# Mutations in a minibinder against a Brachyspira TerB family protein

The target is a TerB family tellurite resistance protein from Brachyspira.

Target sequence: MGLFSDFIEGAINSAINFNDKDHLLKILCLVIYADSGNASAQDIQMATELYNTMFPNESMIAVQIQKKLKLAYQDICNSNKSPEEIIKDIETGRIDRNKLKIFFICACCTALVNMEVELNNKKLYMVYLIKVGFNLTDDEVNDAYLFAKNNFGLNNMMYQNIVTALEEAFEYFDNNDFDEED

Starting binder sequence: FRREVRDLFEEFARVVANSDRFLLFYFKMIDALERYQERKRRARGDDDLEEAERLLLEDLRAVIREARQ

Folding the sequences together gives this model.
Amino acid sequence: MGLFSDFIEGAINSAINFNDKDHLLKILCLVIYADSGNASAQDIQMATELYNTMFPNESMIAVQIQKKLKLAYQDICNSNKSPEEIIKDIETGRIDRNKLKIFFICACCTALVNMEVELNNKKLYMVYLIKVGFNLTDDEVNDAYLFAKNNFGLNNMMYQNIVTALEEAFEYFDNNDFDEED
Amino acid sequence: FRREVRDLFEEFARVVANSDRFLLFYFKMIDALERYQERKRRARGDDDLEEAERLLLEDLRAVIREARQ
């Protein structure tokens, strides 16, 4: 809480605006809904904790966050923009680099909230797209992961969960049957 | 080939399961898989497909070597 709260305080004092709430909700939606159109109770609980940490004077309960996430997801779907386009819009919207790092930390926490049970390859791929779109360095990725682990109670990962996630990613990228038709 | 890929995923998981650098190296594995997909998409025959497979195995081994450091 201390280091993450200090990091947030610095960013808030330098560039707080209403767009920050909208951008956070969009980032969370991209990750939460990457696998399906439904948010789990654990997804909503993590989103609530992240939101209230970033905007402590405007704290909300889980049911309010769930409603905000549903509306943000509807806006994303209605925009007809790809995830990559949404990510770039946030990156170019006069967001300082510290805010991009904060949004990435939030994406990590969201994708990893259930890591003791499973490692979700579609959510992690979305976090990868955010890393690419924000043009984050290797050090920034490592720092964000370490912050997420240390500040949001993320536990050590089960070996088999990593293997399963990579096998699912491999099947996603291995489309031999369609390549031959090109 | 698929058996060799699975073996490398198992080796990777052993190296990074408790690593503070897990996410970085997971992303490097994703990078390798994306390069493999693109090489397959561009392949013109069996030789190109075999080369794509060989390069994936080389890329995965390189990620694992880096993760051990």
């Amino acid at each position: 809480m201390g280091l993450f709260s200090d990091f947030i305080e610095g960013a808030i004092n330098s560039a707080i605006n209403f767009n920050d709430k909208d951008h956070l909700l969009k980032i969370l939606c991209l990750v939460i809904y990457a696998d399906s159109g439904n948010a789990s109770a654990q997804d909503i609980q993590m989103a609530t904790e992240l939101y209230n940490t970033m905007f402590p004077n405007e704290s909300m309960i889980a049911v309010q966050i769930q409603k905000k996430l549903k509306l943000a997801y509807q806006d994303i779907c209605n925009s007809n923009k790809s995830p990559e386009e949404i990510i770039k819009d946030i990156e170019t919207g006069r967001i300082d680099r510290n805010k991009l790092k904060i949004f990435f930390i939030c994406a990590c926490c969201t994708a990893l909230v259930n890591m003791e049970v499973e490692l979700n390859n579609k959510k992690l791929y979305m976090v990868y797209l955010i890393k690419v779109g924000f043009n984050l360095t290797d050090d920034e990725v490592n720092d964000a992961y370490l912050f997420a682990k240390n500040n949001f109670g993320l536990n050590n990962m089960m070996y088999q969960n990593i293997v399963t996630a990579l096998e699912e990613a491999f099947e996603y990228f291995d489309n031999n049957d369609f390549d031959e038709e090109d | 080939f698929r058996r060799e890929v699975r073996d490398l995923f198992e080796e990777f998981a052993r190296v990074v399961a408790n690593s503070d650098r897990f996410l970085l190296f997971y992303f490097k594995m994703i990078d390798a898989l994306e390069r493999y997909q693109e090489r397959k998409r561009r392949a013109r025959g069996d030789d190109d497909l075999e080369e794509a497979e060989r390069l994936l195995l080389e890329d995965l081994r390189a990620v694992i070597r880096e993760a051990r450091q």

All structures and changes in binding described here are computed, and none has been measured.

## Helices 1 and 2 along the target's aromatic surface

The first mutant combines F9K and D31F. In the starting binder, which serves as the template, F9 in helix 1 packs against target L166, E167 and F170, and D31 in helix 2 hydrogen-bonds to target Y128. Predicted binding is far weaker, and the mutant cannot be placed reliably on the target. A charge beside L166 and F170 is a plausible cause, although D31F may contribute.

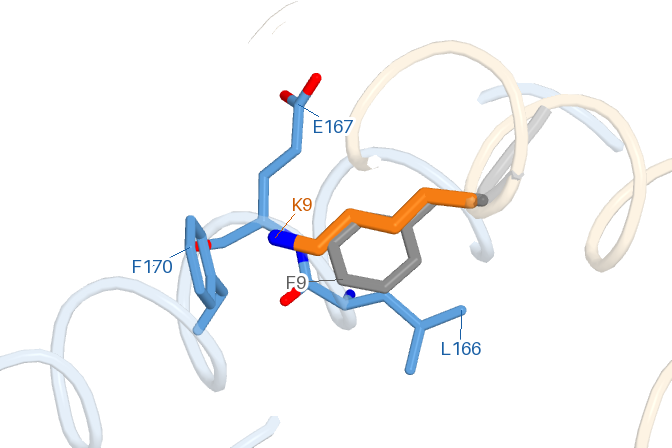
F9K, laid onto the template's pose, is shown with target L166, E167 and F170 (old side chain gray, new one orange, target residues blue). Each close-up shows one of several predicted models, with close polar atoms joined by dashes; the description keeps to bonds found in a majority of the models.

K40N replaces a helix 2 lysine that forms a salt bridge with target D174. Computed binding hardly moves, and the template stays. N40 only grazes D174, while binder Q37 gains a hydrogen bond to the backbone of target F173, which may offset the loss.

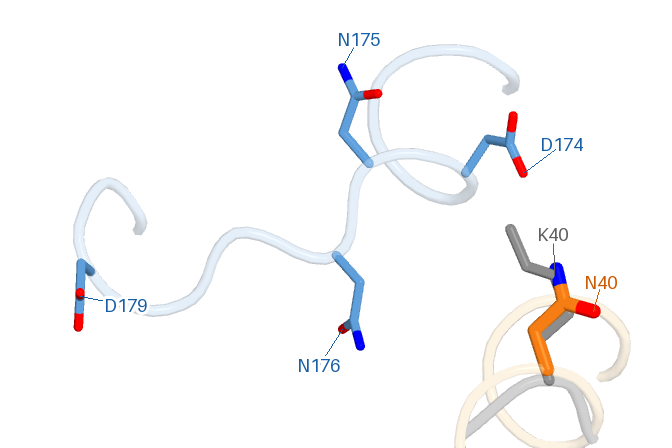
K40N is shown with target D174, N175, N176 and D179.

L33M and E34V alter neighbors in helix 2, where L33 contacts target A169, F170 and F173, and E34 hydrogen-bonds to target Y125 and Y128 and lies against F173. The pair is expected to enhance affinity and becomes the template. M33 additionally reaches target L166, while V34 keeps F173 and gives up the hydrogen bonds. This aromatic surface may suit a nonpolar group better than a carboxylate, which is costly to remove from water, but neither mutation can be credited alone.

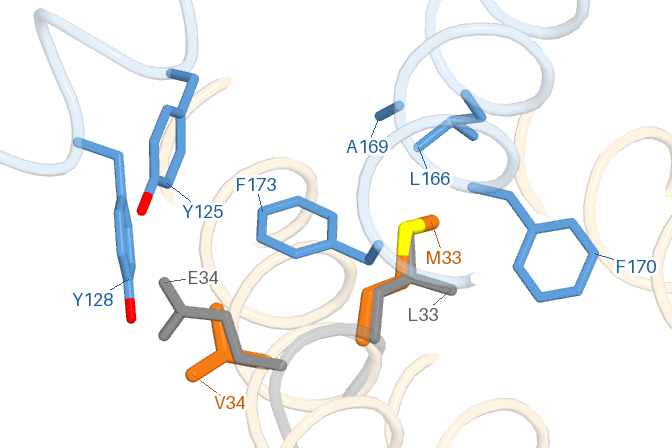
L33M and E34V are shown with target Y125, Y128, L166, A169, F170 and F173.

## Helix 2 and the binder's N-terminus

The next mutant carries L24K and I30P. Binder L24 rests on target D138 and N142, and I30 on target Y125, Y128 and F173. Computed binding goes down, so both mutations are dropped. K24 keeps the leucine's partners, but P30 loses F173, and binder Y26 loses target A165. Proline lacks the backbone NH needed within a helix and may distort helix 2, though its effect is not isolated.

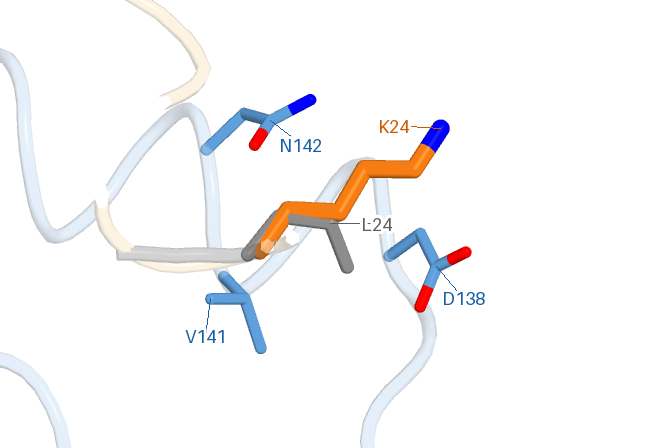
L24K is shown with target D138, V141 and N142.

R2F is paired with F27A. In helix 1, R2 touches target F170 and forms salt bridges with E171 and D174; in helix 2, F27 sits among target F104, V127, Y128, K131 and V141. Predicted binding is about the same, and the template is retained. F2 lies against F170 and D174, while A27 scarcely reaches Y128. Binder L23 picks up F104 and V127, perhaps compensating for the missing ring.

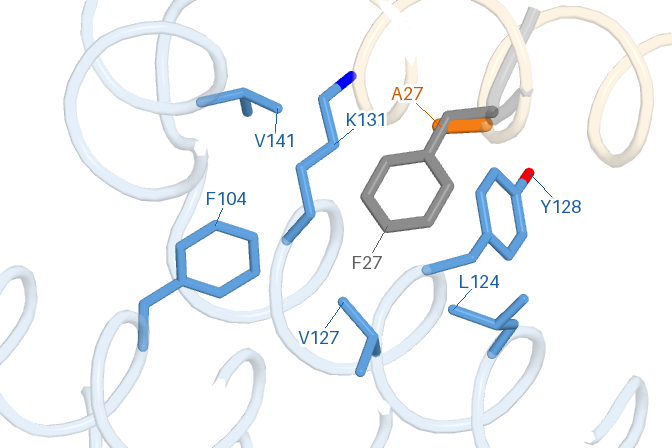
F27A is shown with target F104, L124, V127, Y128, K131 and V141.

M33H changes the methionine that contacts target L166, A169, F170 and F173. The mutation is computed to be neutral and is not kept. H33 retains only F170 and F173. Elsewhere in the binder, Q37 gains a hydrogen bond to target D174, F1 and R2 leave F170, and R2 loses its D174 salt bridge. These changes may balance, and contact between position 33 and L166 appears dispensable.

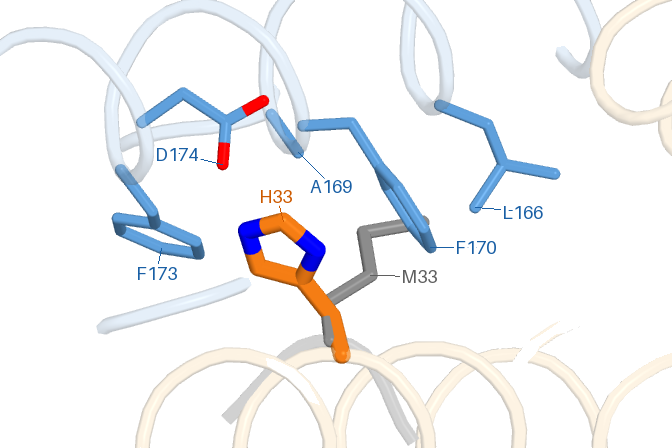
M33H is shown with target L166, A169, F170, F173 and D174.

## The connecting loop and the center of the interface

S19N and D31S change a loop serine that lightly brushes target Y145 and K149, and the aspartate hydrogen-bonded to target Y128. Together they are expected to leave affinity much as it is, and the template stands. N19 remains peripheral, and S31 touches Y128 without the hydrogen bond, suggesting that this bond contributes little.

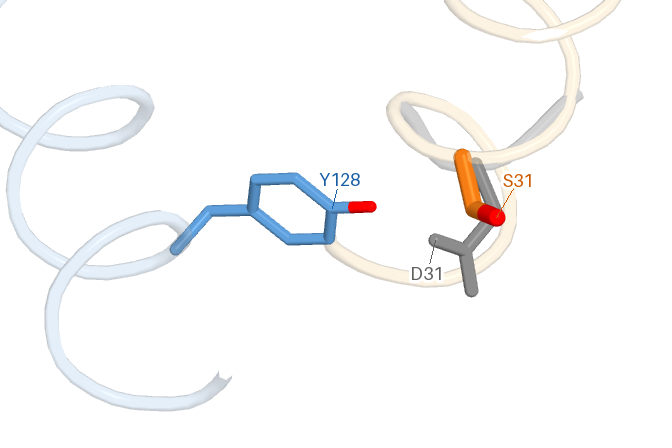
D31S is shown with target Y128.

F12M and Y26F involve both helices: F12 packs against target I162 and L166, and Y26 against target L124, A165 and L166. The combination is computed to be unfavorable and is set aside. M12 keeps L166 but loses I162, which binder V16 now touches, while F26 keeps the tyrosine's partners. Binder E66 also lies near the like-charged target D138. Poorer packing at position 12 could explain the decline, but so could that repulsion or the missing hydroxyl at position 26.

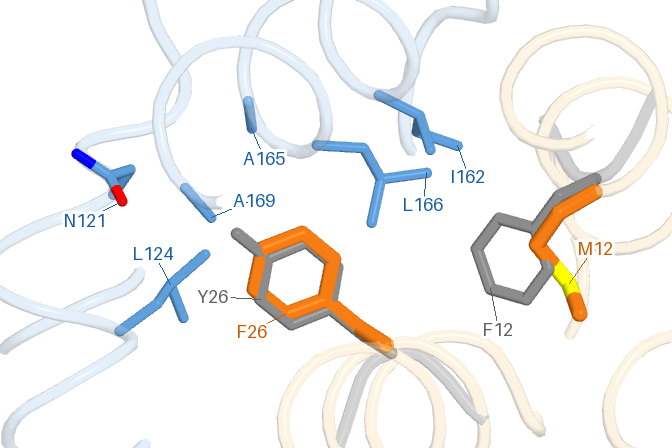
Y26F and F12M are shown with target N121, L124, I162, A165, L166 and A169.

F9I puts a branched aliphatic side chain in place of the ring that meets target L166, E167 and F170. Predicted binding is stronger, and this mutant becomes the template, now carrying F9I, L33M and E34V. I9 keeps L166 and E167 and exchanges F170 for target V163. The gain comes even though binder R2 loses F170 and binder E10 approaches the like-charged E167. Isoleucine probably fits this stretch of target helix better while keeping the site nonpolar.

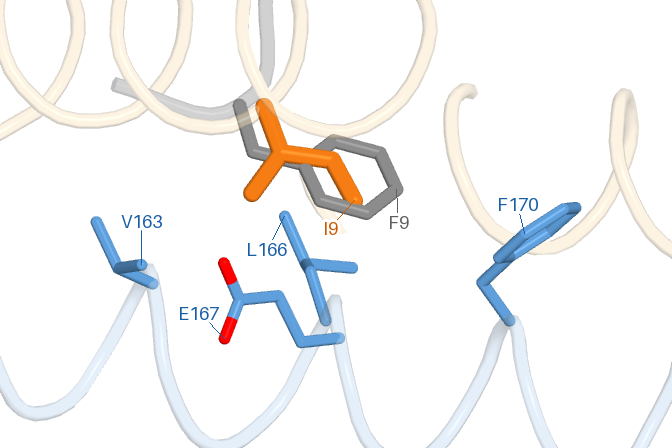
F9I is shown with target V163, L166, E167 and F170.

## The start of helix 2 and the edges of the interface

L23M alters a helix 2 leucine in contact with target V141 and Y145. Computed binding stays level, so leucine remains. M23 keeps both partners and extends to target C108, L112 and L124. The added packing may be offset by the cost of ordering a more flexible side chain.

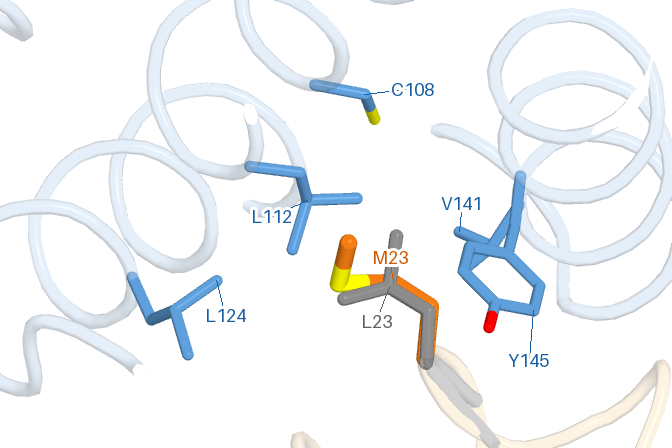
L23M is shown with target C108, L112, L124, V141 and Y145.

R2I and L56Q replace the arginine paired with target E171 and D174, and a helix 3 leucine that rests on target F170. This mutant is expected to reduce affinity sharply and is discarded. The binder adopts a different pose, with I2 against target V117 and Q56 lacking any consistent target partner. Losing the salt bridges may matter, but the earlier R2F mutant tolerates that loss. A polar residue at position 56 may instead disturb packing against F170 or within the binder, although the two mutations cannot be separated.

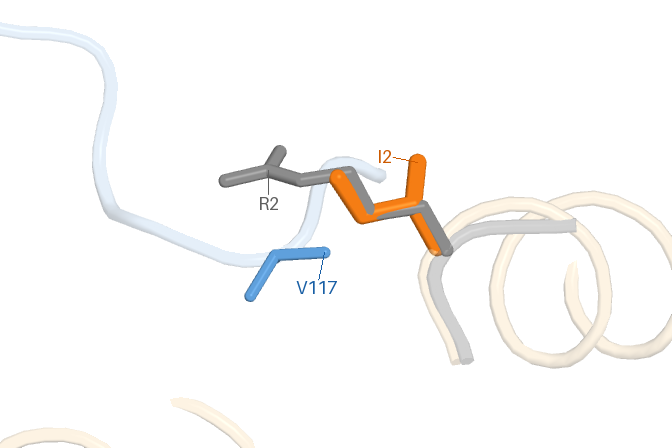
R2I is shown with target V117, with the old binder laid onto the new pose.

L24I shifts the branch point of the side chain beside target D138 and N142. Predicted binding is essentially unchanged, as is the template. I24 adds target V141 and binder A17 gains target Y159, while binder F27 loses target F104. This partly polar site seems to accept either isomer.

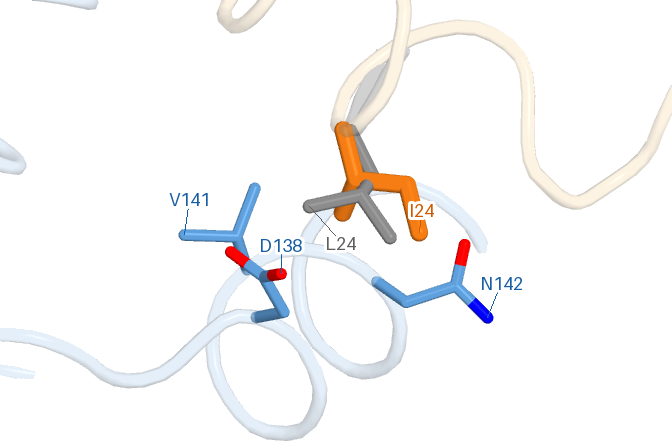
L24I is shown with target D138, V141 and N142.

L23Y introduces an aromatic ring where leucine touches target V141 and Y145. Computed binding goes down, and the mutation is not adopted. Y23 reaches target C108, L112 and L124, as methionine does, but loses V141. Binder F22 also loses target L119, and binder F27 loses target F104 and K131. The rigid ring probably displaces its neighbors, a cost apparently not repaid by a new backbone hydrogen bond between binder N18 and target M157.

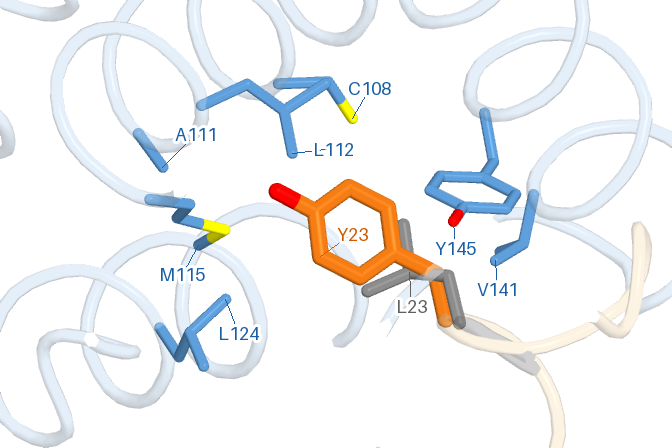
L23Y is shown with target C108, A111, L112, M115, L124, V141 and Y145.

D31N removes the charge from the side chain that hydrogen-bonds to target Y128. No appreciable change in affinity is expected, and the template keeps aspartate. N31 preserves both the bond and the packing, so a negative charge appears unnecessary here.

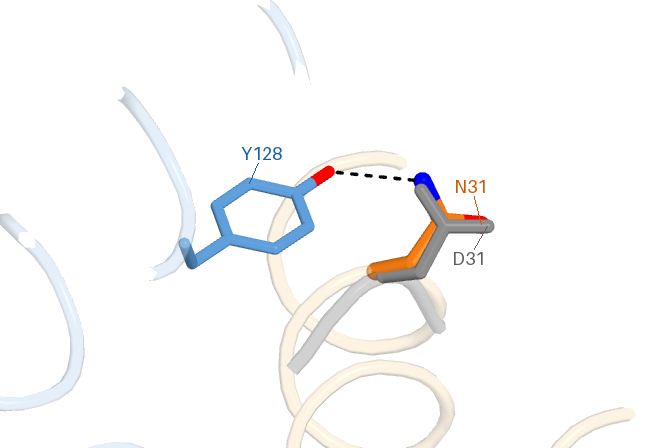
D31N is shown with target Y128.

R2K and A17T change the arginine bridging to target E171 and D174, and a loop alanine at the fringe of target M157, Y159 and I162. The pair is computed to be neutral and is not carried forward. K2 keeps the D174 salt bridge and touches target F170 but loses E171, while T17 makes only glancing contact. Both positions seem tolerant of modest changes.

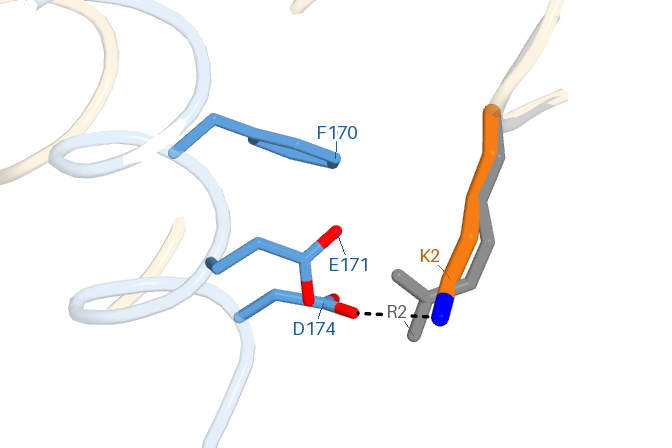
R2K is shown with target F170, E171 and D174.

## The interface as a whole

The best design carries F9I, L33M and E34V. Its predicted binding is stronger than that of the starting binder, and its interface is modelled with confidence.

Final binder sequence: FRREVRDLIEEFARVVANSDRFLLFYFKMIDAMVRYQERKRRARGDDDLEEAERLLLEDLRAVIREARQ

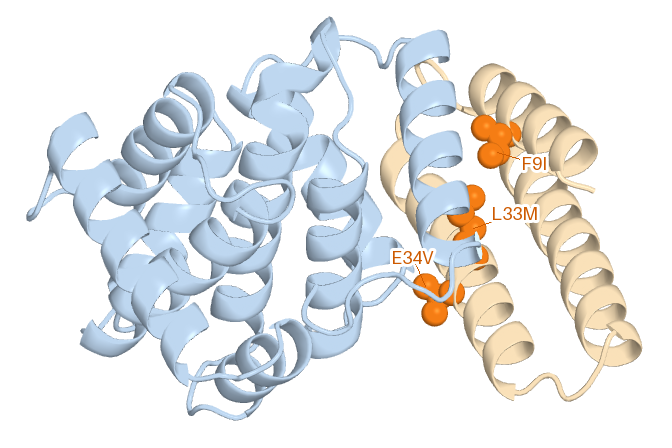
The final complex is shown with the target pale blue, the binder pale orange, and the side chains changed by F9I, L33M and E34V as orange spheres.

The predictions favor a nonpolar binder face against target I162, V163, L166, F170 and F173. On the binder, this means isoleucine over phenylalanine at position 9, methionine and valine together at 33 and 34, and retention of F12, Y26, I30 and L56, although the evidence for those four comes from paired mutations. Binder F22 and L23 cover the neighboring patch around target Y145, where position 23 accepts leucine or methionine but disfavors tyrosine.

Polar contacts appear more forgiving: binder position 31 accepts aspartate, asparagine or serine, and individual salt bridges from positions 2 and 40 can be lost at little predicted cost. Even the F27 ring can go, at least alongside R2F. With the same caution about paired mutations, the predictions argue against a charge at 9, a bulky ring at 31, proline within helix 2 and a polar residue at 56. They favor side chains that fit without displacing their neighbors, since added contacts alone do not ensure stronger computed binding.